# Recognizing a Mixed Polar and Nonpolar Surface on a HicA Toxin

A surface that mixes exposed charges with nonpolar patches poses a problem of balance. A binder must cover the nonpolar groups closely while leaving the polar ones either a partner or access to water. Here an antibody Fv faced such a site, spanning helices, strands and loops of a bacterial addiction module toxin of the HicA family.

Target sequence: MGRLAGFSYRQIIKILKTFGFVFHRQAAGSHEIWFNPESNSYTTIPNHSGDMPEGTLRAILKQGGIEPEDFLSRS

Starting antibody: VH: QVQLVQSGAEVKKPGASVKVSCKGSGYTLVGRRMHWVRQAPGQRLEWIGEIKIERGKAKYNQKFKGRVTLTVDISASTAYMELSSLRSEDTAVYYCARLVIADDDRVKYIWGQGTLVTVSS VL: DVVMTQSPLSLPVTPGEPASISCRSSQSVLNGAGINALNWYLQKPGQSPQLLIYGAYRRASGVPDRFSGSGSGTDFTLKISRVEAEDVGVYYCMQYLQAPHTFGQGTKVEIK

Computed backbone of the complex, before any changes:
Amino acid sequence: MGRLAGFSYRQIIKILKTFGFVFHRQAAGSHEIWFNPESNSYTTIPNHSGDMPEGTLRAILKQGGIEPEDFLSRS
Amino acid sequence: QVQLVQSGAEVKKPGASVKVSCKGSGYTLVGRRMHWVRQAPGQRLEWIGEIKIERGKAKYNQKFKGRVTLTVDISASTAYMELSSLRSEDTAVYYCARLVIADDDRVKYIWGQGTLVTVSS
Amino acid sequence: DVVMTQSPLSLPVTPGEPASISCRSSQSVLNGAGINALNWYLQKPGQSPQLLIYGAYRRASGVPDRFSGSGSGTDFTLKISRVEAEDVGVYYCMQYLQAPHTFGQGTKVEIK
């Protein structure tokens, strides 16, 4: 039922790039730090196969300062 | 291939207002910020503010509070900077700029060509 | 406001030689993810500024690898390993950790 369900890592980073996020560095495990050099926002994204858990995507967006509605409008 | 084209030079008297336009090429300006920066003759660059294109929310350098308004017309792919109560110190080249992610996944800023605003009595 | 201080303010160079520009901030520009919110720009004569370096050390798209950035916290350096004639202009550092975003005074690089 969640509007943020069904997004893969590749779909998420494609959309985040439209907000100005770029890969910055690898963090622990599969986690990556993505950085917006326009706004100084950053977020941590796990890079693994399959759909991102909806709660994880919501946390990615919140940390990155992205409204879910804006994210969804670019999907 | 994103391009920003600004309106032409303006000559204004003290106390007047100026509105500089910044038109983006193509339909794809939605979803990013537009930054405004100025440069007085011989001086450093100075950040005026930024506006989130989708929501029209702006953030301003407090130095200009009450005198600057940033707006965007998404349908015209155009951002605007209006500066009121002009003084001679506002004589500068005004730039718009926006961030894009290039094909190599690296950052690039696209800048307008600049608009000279001259304030003289 | 975060004050950005560059040195030198004027830097005459000989083509083929290295160049180094210093930028110091009045307070740390390091964010919560360990990223320095610091950019370097070049403004060539008669042109709009262009981004060279973001996040203190990442090269922007299309920027040659002779440009490199380093530093953390409050002290930053831009290096040009071999200056070319096309590198003349005014170089600015800029912090964007907090508003207002602020620029250094500029360093004018010119051929001597």

All structures were computed, so every effect on binding is a prediction rather than a measurement. Antibody residues are marked heavy or light, and all others belong to the target. Numbering runs sequentially along each chain rather than following an antibody scheme. Each mutant was built on, and compared with, the best design so far.

## The helical edge and the loop around Pro37

For heavy Glu54Arg, predicted binding was steady, and the change was not kept. This CDR-H2 glutamate had formed a salt bridge with target Arg74 while lying near the like charge of Asp70. Arginine instead hydrogen-bonded to Ser73, so losing an attraction and a repulsion together may have evened out.

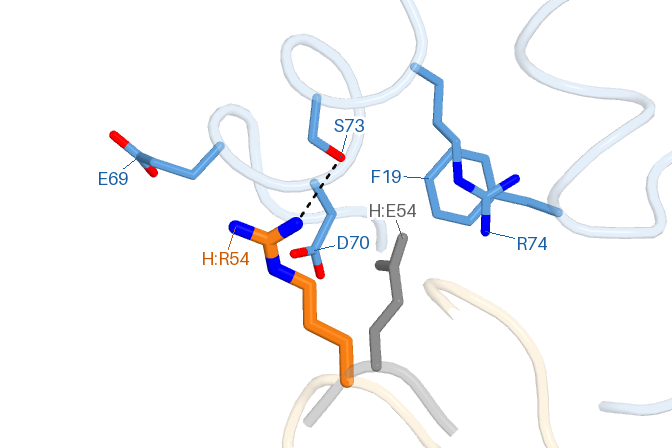
Heavy Glu54Arg near target Asp70, Ser73 and Arg74, with the old side chain gray, the new one orange and target residues blue. Each close-up shows one of several predicted models, with close polar atoms joined by dashes; the discussion ignores those that don't recur across predictions.

With heavy Glu54His/light Tyr96Glu, the modelled antibody gripped about the same, and the starting design stayed. Histidine found no stable partner, while glutamate in CDR-L3 only grazed the target where tyrosine had rested against Phe35, Pro37 and Asn40. Heavy Val30 gained contact with Asp70, but the contacts did not clearly explain why the losses cost so little.

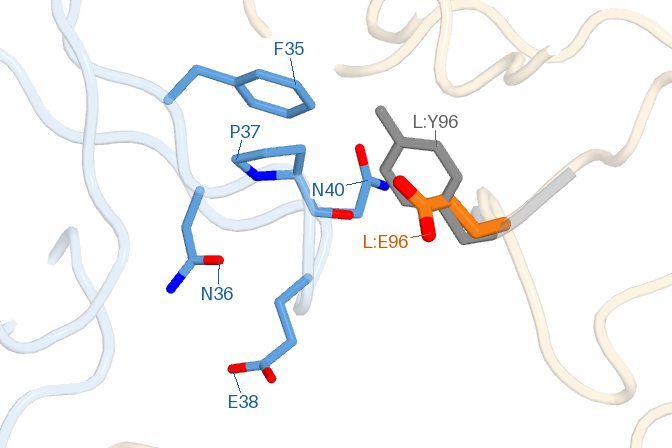
Light Tyr96Glu beside target Phe35, Pro37, Glu38 and Asn40.

Predicted binding under heavy Leu99Pro was impaired, so leucine stayed. From CDR-H3 it had covered target Gly20, Pro37 and Glu38, whereas proline reached only Glu38. Heavy His35 also lost its hydrogen bond to Glu38, and heavy Val107 its contact with Val22, suggesting that proline's constrained backbone disturbed its neighbours.

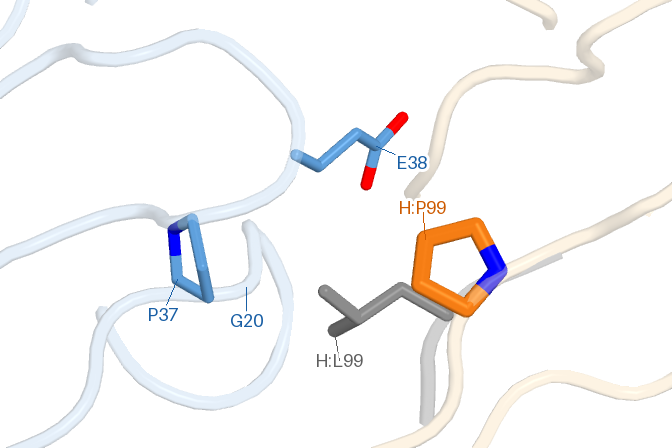
Heavy Leu99Pro with target Gly20, Pro37 and Glu38.

For heavy Val30Thr/light Tyr96Phe, computed binding was higher, and both changes were carried forward. Threonine in CDR-H1 brushed target Arg74, where valine had made no lasting contact. Phenylalanine kept tyrosine's contacts with Phe35, Pro37 and Asn40. Adding a hydroxyl at one site or removing one at the other could have helped, but neither change was tested alone.

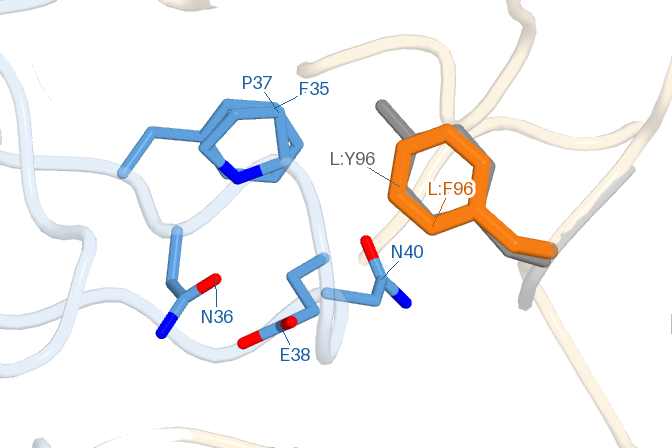
Light Tyr96Phe with target Phe35, Pro37 and Asn40.

With heavy Thr30Asn, the antibody was predicted to hold about as well, and threonine remained. A glancing contact with target Arg74 gave way to equally faint ones with Lys17 and Thr18. The backbone of heavy Gly31 lost its hydrogen bond to Arg74, apparently at little cost.

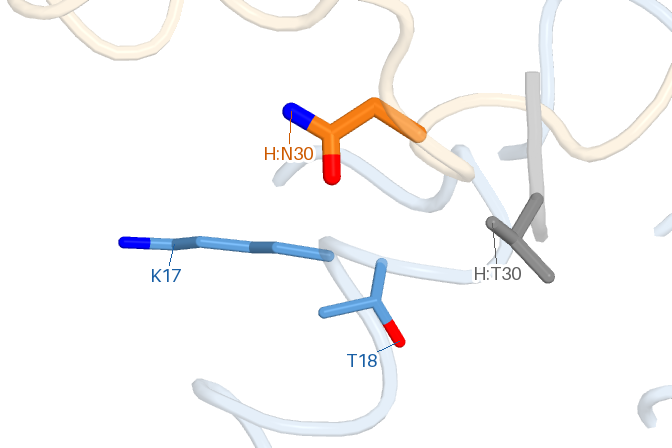
Heavy Thr30Asn near target Lys17 and Thr18, with the earlier binder superimposed on the new pose.

Modelled binding under light Phe96Thr was preserved, though the change was not adopted. The smaller threonine lost the ring's contact with target Phe35 and only skimmed Pro37 and Asn40. As in the glutamate mutant, an aromatic ring here seemed dispensable.

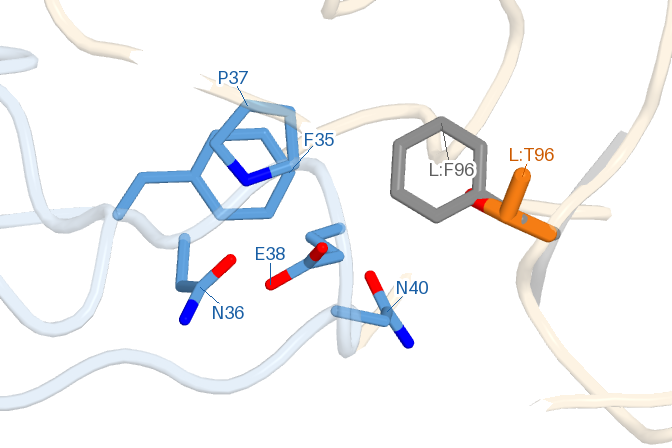
Light Phe96Thr facing target Phe35, Pro37 and Asn40.

## The face of the strands

For light Ala33Asp, predicted binding was lower, and alanine stayed. This CDR-L1 alanine had lain against target Tyr42, with its backbone hydrogen-bonded to Arg25. Aspartate replaced that bond with a salt bridge to Arg25 and touched target Ile33 as well as Tyr42. The ion pair may not have repaid the cost of stripping water from a carboxylate beside nonpolar groups.

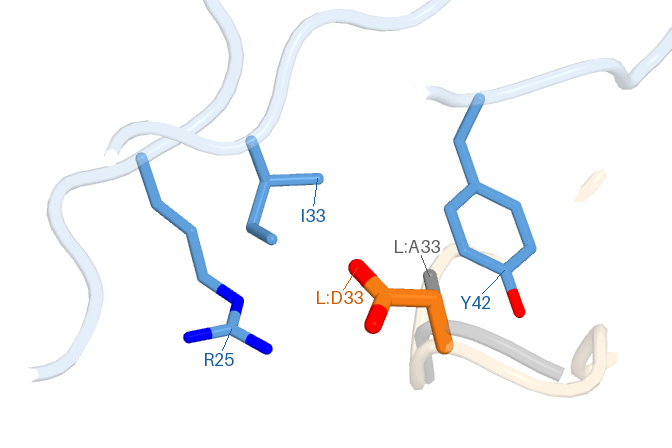
Light Ala33Asp among target Arg25, Ile33 and Tyr42.

With heavy Ile101Tyr/light Ala33Asp, the computed grip was worse, and both changes were dropped. Tyrosine in CDR-H3 kept isoleucine's contact with target Val22 but exchanged Gly20 for Lys17, while heavy Arg55 lost contact with Glu67. Aspartate behaved as before and could account for the decline alone, leaving tyrosine's effect uncertain.

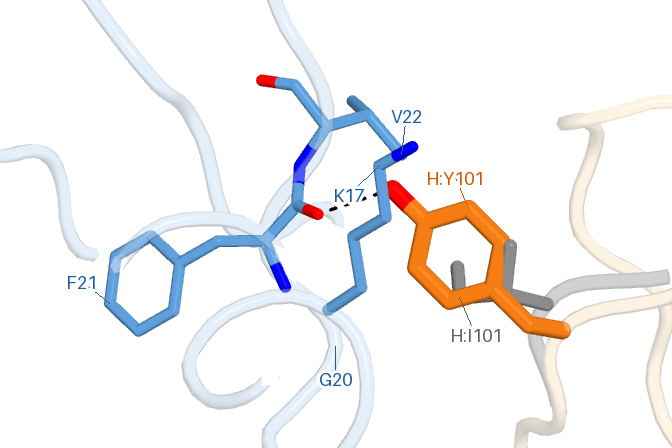
Heavy Ile101Tyr beside target Lys17, Gly20 and Val22.

## Around Glu38 and Asn40

Binding under heavy Arg33Asp was predicted to be preserved, and arginine was retained. It had rested against target Glu38 and Ser39, and aspartate still touched Glu38 despite their like charges. Heavy Leu99 gained contact with Gly20, which may have offset some repulsion.

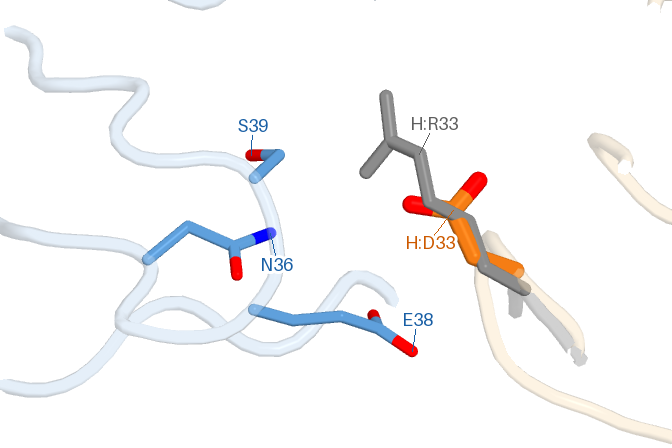
Heavy Arg33Asp with target Asn36, Glu38 and Ser39.

For heavy Gly31Asn, modelled binding held steady, leaving the best design so far unchanged. Glycine's backbone hydrogen bond to target Arg74 disappeared, and asparagine only brushed Thr18 and Glu38. Heavy Arg33 left Ser39 and formed a salt bridge with Glu38, a possible compensation.

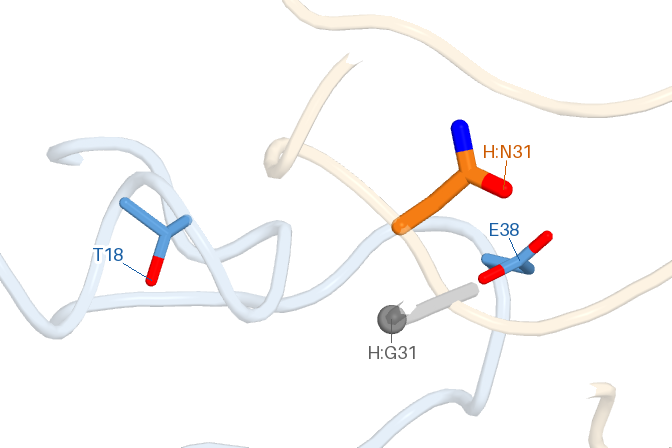
Heavy Gly31Asn near target Thr18 and Glu38, with the earlier binder superimposed on the new pose.

With light Leu97Gly, the antibody was predicted to grip better, and this became the best design so far. Both residues made only marginal contact with target Asn40, so the contacts did not explain the gain. Removing a little-used side chain, or freeing the backbone, may have let CDR-L3 settle more comfortably.

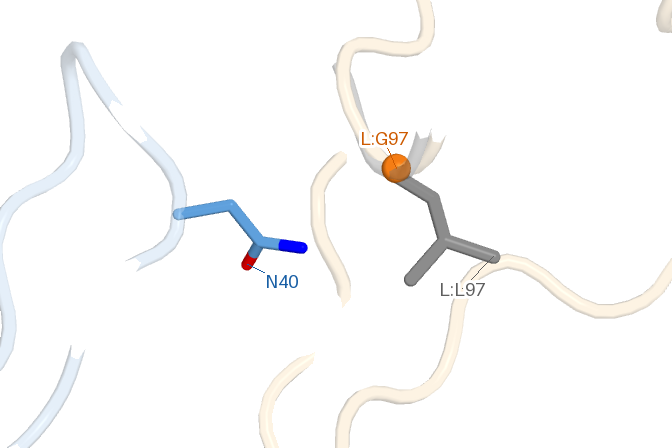
Light Leu97Gly beside target Asn40.

Computed binding under light Asn31Val was impaired, and asparagine stayed. It had hydrogen-bonded to target Asn40 and leaned on Tyr42, whereas valine simply lay against Asn40. New contacts appeared from heavy Arg32 to the Lys17 backbone, light Ala33 to target Ile33, and light Ile35 to Tyr42. Their failure to compensate suggested that the pairing of the two asparagines mattered.

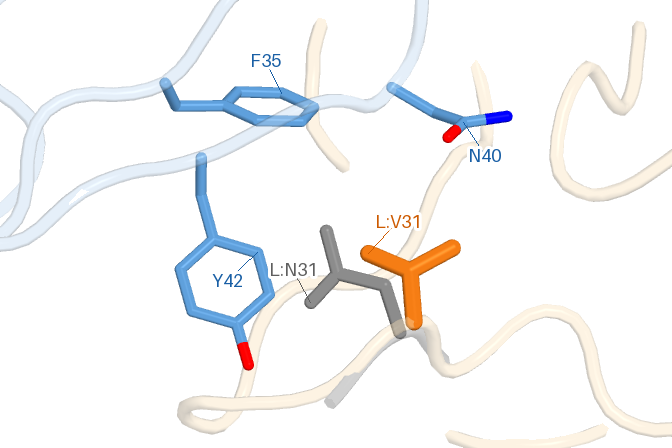
Light Asn31Val with target Phe35, Asn40 and Tyr42.

## Lys17 and the neighbouring strands

For heavy Asp105Lys/light Ala33Ile, predicted binding was far lower, and neither change was kept. The charge reversal broke a salt bridge with target Lys17 and left the new lysine without a steady partner, although heavy Asp104 took over the pairing. Isoleucine still met Tyr42 but lacked alanine's backbone bond to Arg25, and light Tyr57 lost contact with His24. Charge mismatch and crowding were both plausible causes, and this mutant could not separate them.

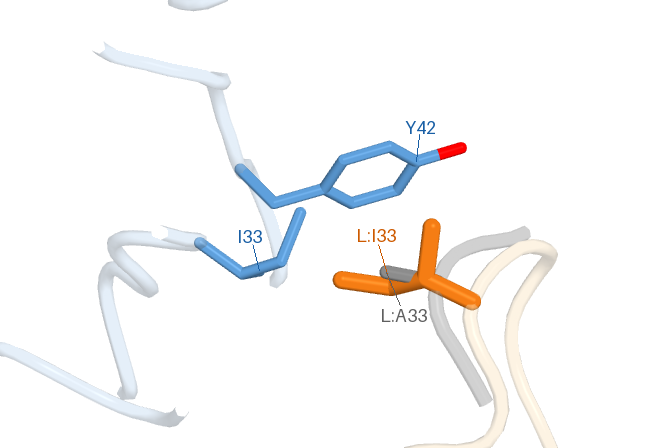
Light Ala33Ile beside target Ile33 and Tyr42.

With heavy Ile101Met/light Tyr57Phe, the modelled grip was about the same, and the pair was set aside. Methionine touched target Lys17 and Val22 in place of Gly20 and Val22, while heavy Val107 lost contact with Val22. Phenylalanine in CDR-L2 lay against His24 as tyrosine had, suggesting that the hydroxyl added little.

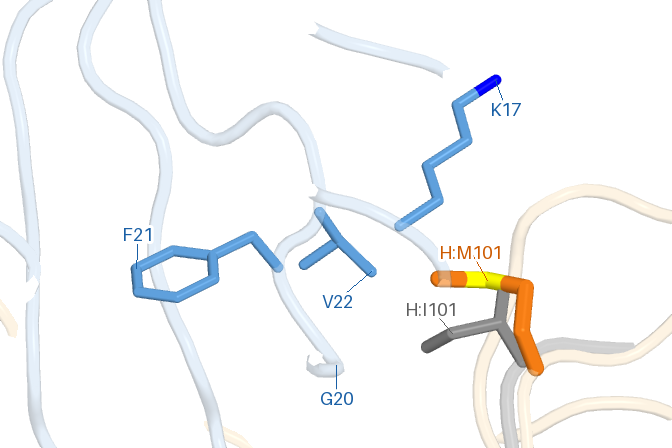
Heavy Ile101Met with target Lys17, Gly20 and Val22.

## Along CDR-H1

Predicted binding under heavy Arg32His/Arg33Asn was preserved, and both arginines remained. Histidine settled against target Phe19, where arginine had only grazed Thr18 and Arg74. Asparagine kept the contact with Glu38 but not Ser39, so modest gains and losses may have cancelled.

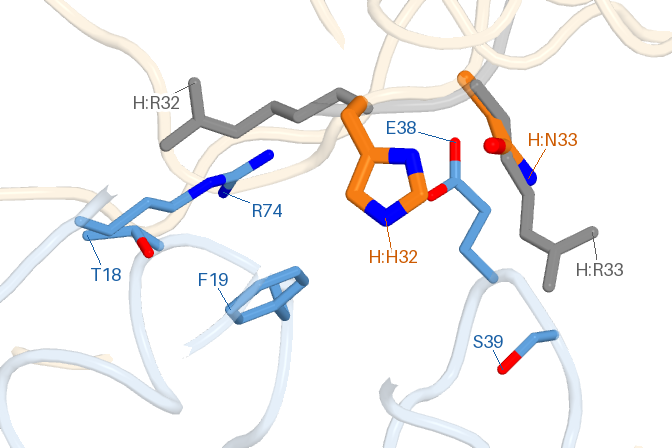
Heavy Arg32His/Arg33Asn with target Thr18, Phe19, Glu38, Ser39 and Arg74.

For heavy Met34Phe, computed binding was higher, and the change was kept. Neither residue made lasting contact with the target. However, heavy Arg32 gained a hydrogen bond to the backbone of Gly65, and heavy Arg33 a salt bridge with Glu38. The ring probably acted indirectly, supporting the loop in a shape that presented both arginines better.

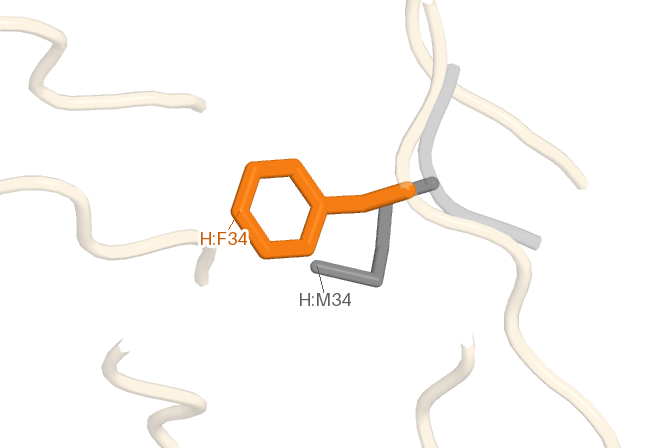
Heavy Met34Phe, with no target residue near enough to be drawn.

## The interface as a whole

The best design overall combined heavy Val30Thr/Met34Phe with light Tyr96Phe/Leu97Gly. Its predicted binding was far better than that of the starting antibody, and its interface was modelled with confidence.

Final antibody: VH: QVQLVQSGAEVKKPGASVKVSCKGSGYTLTGRRFHWVRQAPGQRLEWIGEIKIERGKAKYNQKFKGRVTLTVDISASTAYMELSSLRSEDTAVYYCARLVIADDDRVKYIWGQGTLVTVSS VL: DVVMTQSPLSLPVTPGEPASISCRSSQSVLNGAGINALNWYLQKPGQSPQLLIYGAYRRASGVPDRFSGSGSGTDFTLKISRVEAEDVGVYYCMQFGQAPHTFGQGTKVEIK

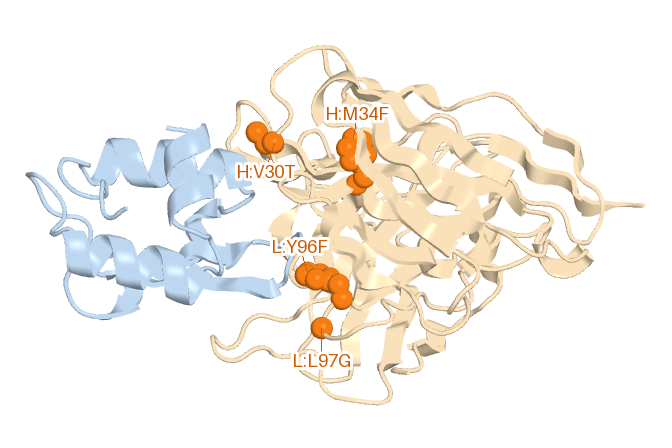
The final complex, with the target pale blue, the binder pale orange and side chains that differ from the start as orange spheres.

The predictions favored nonpolar cover for target Val22, Phe35 and Pro37, bordered by polar partners. The clearest preferences were for leucine at heavy 99 against Pro37 and Glu38, a hydrogen-bonding asparagine at light 31 facing Asn40, and a small, uncharged alanine at light 33 beside Tyr42. An acid at heavy 105, opposite Lys17, also seemed desirable, although it was never changed alone. In the final model, heavy Arg32, Arg33 and Arg55 supplied positive charge to the target's acidic side chains.

Behind these contacts, the predictions favored phenylalanine at heavy 34 and glycine at light 97, probably for loop shape, along with the pair of heavy Thr30 and light Phe96. Heavy 30 to 33, heavy 54 and light 96 tolerated substitution in the backgrounds tested. The changes to avoid were proline at heavy 99, valine at light 31, aspartate at light 33 despite its salt bridge, and added bulk there combined with charge reversal at heavy 105.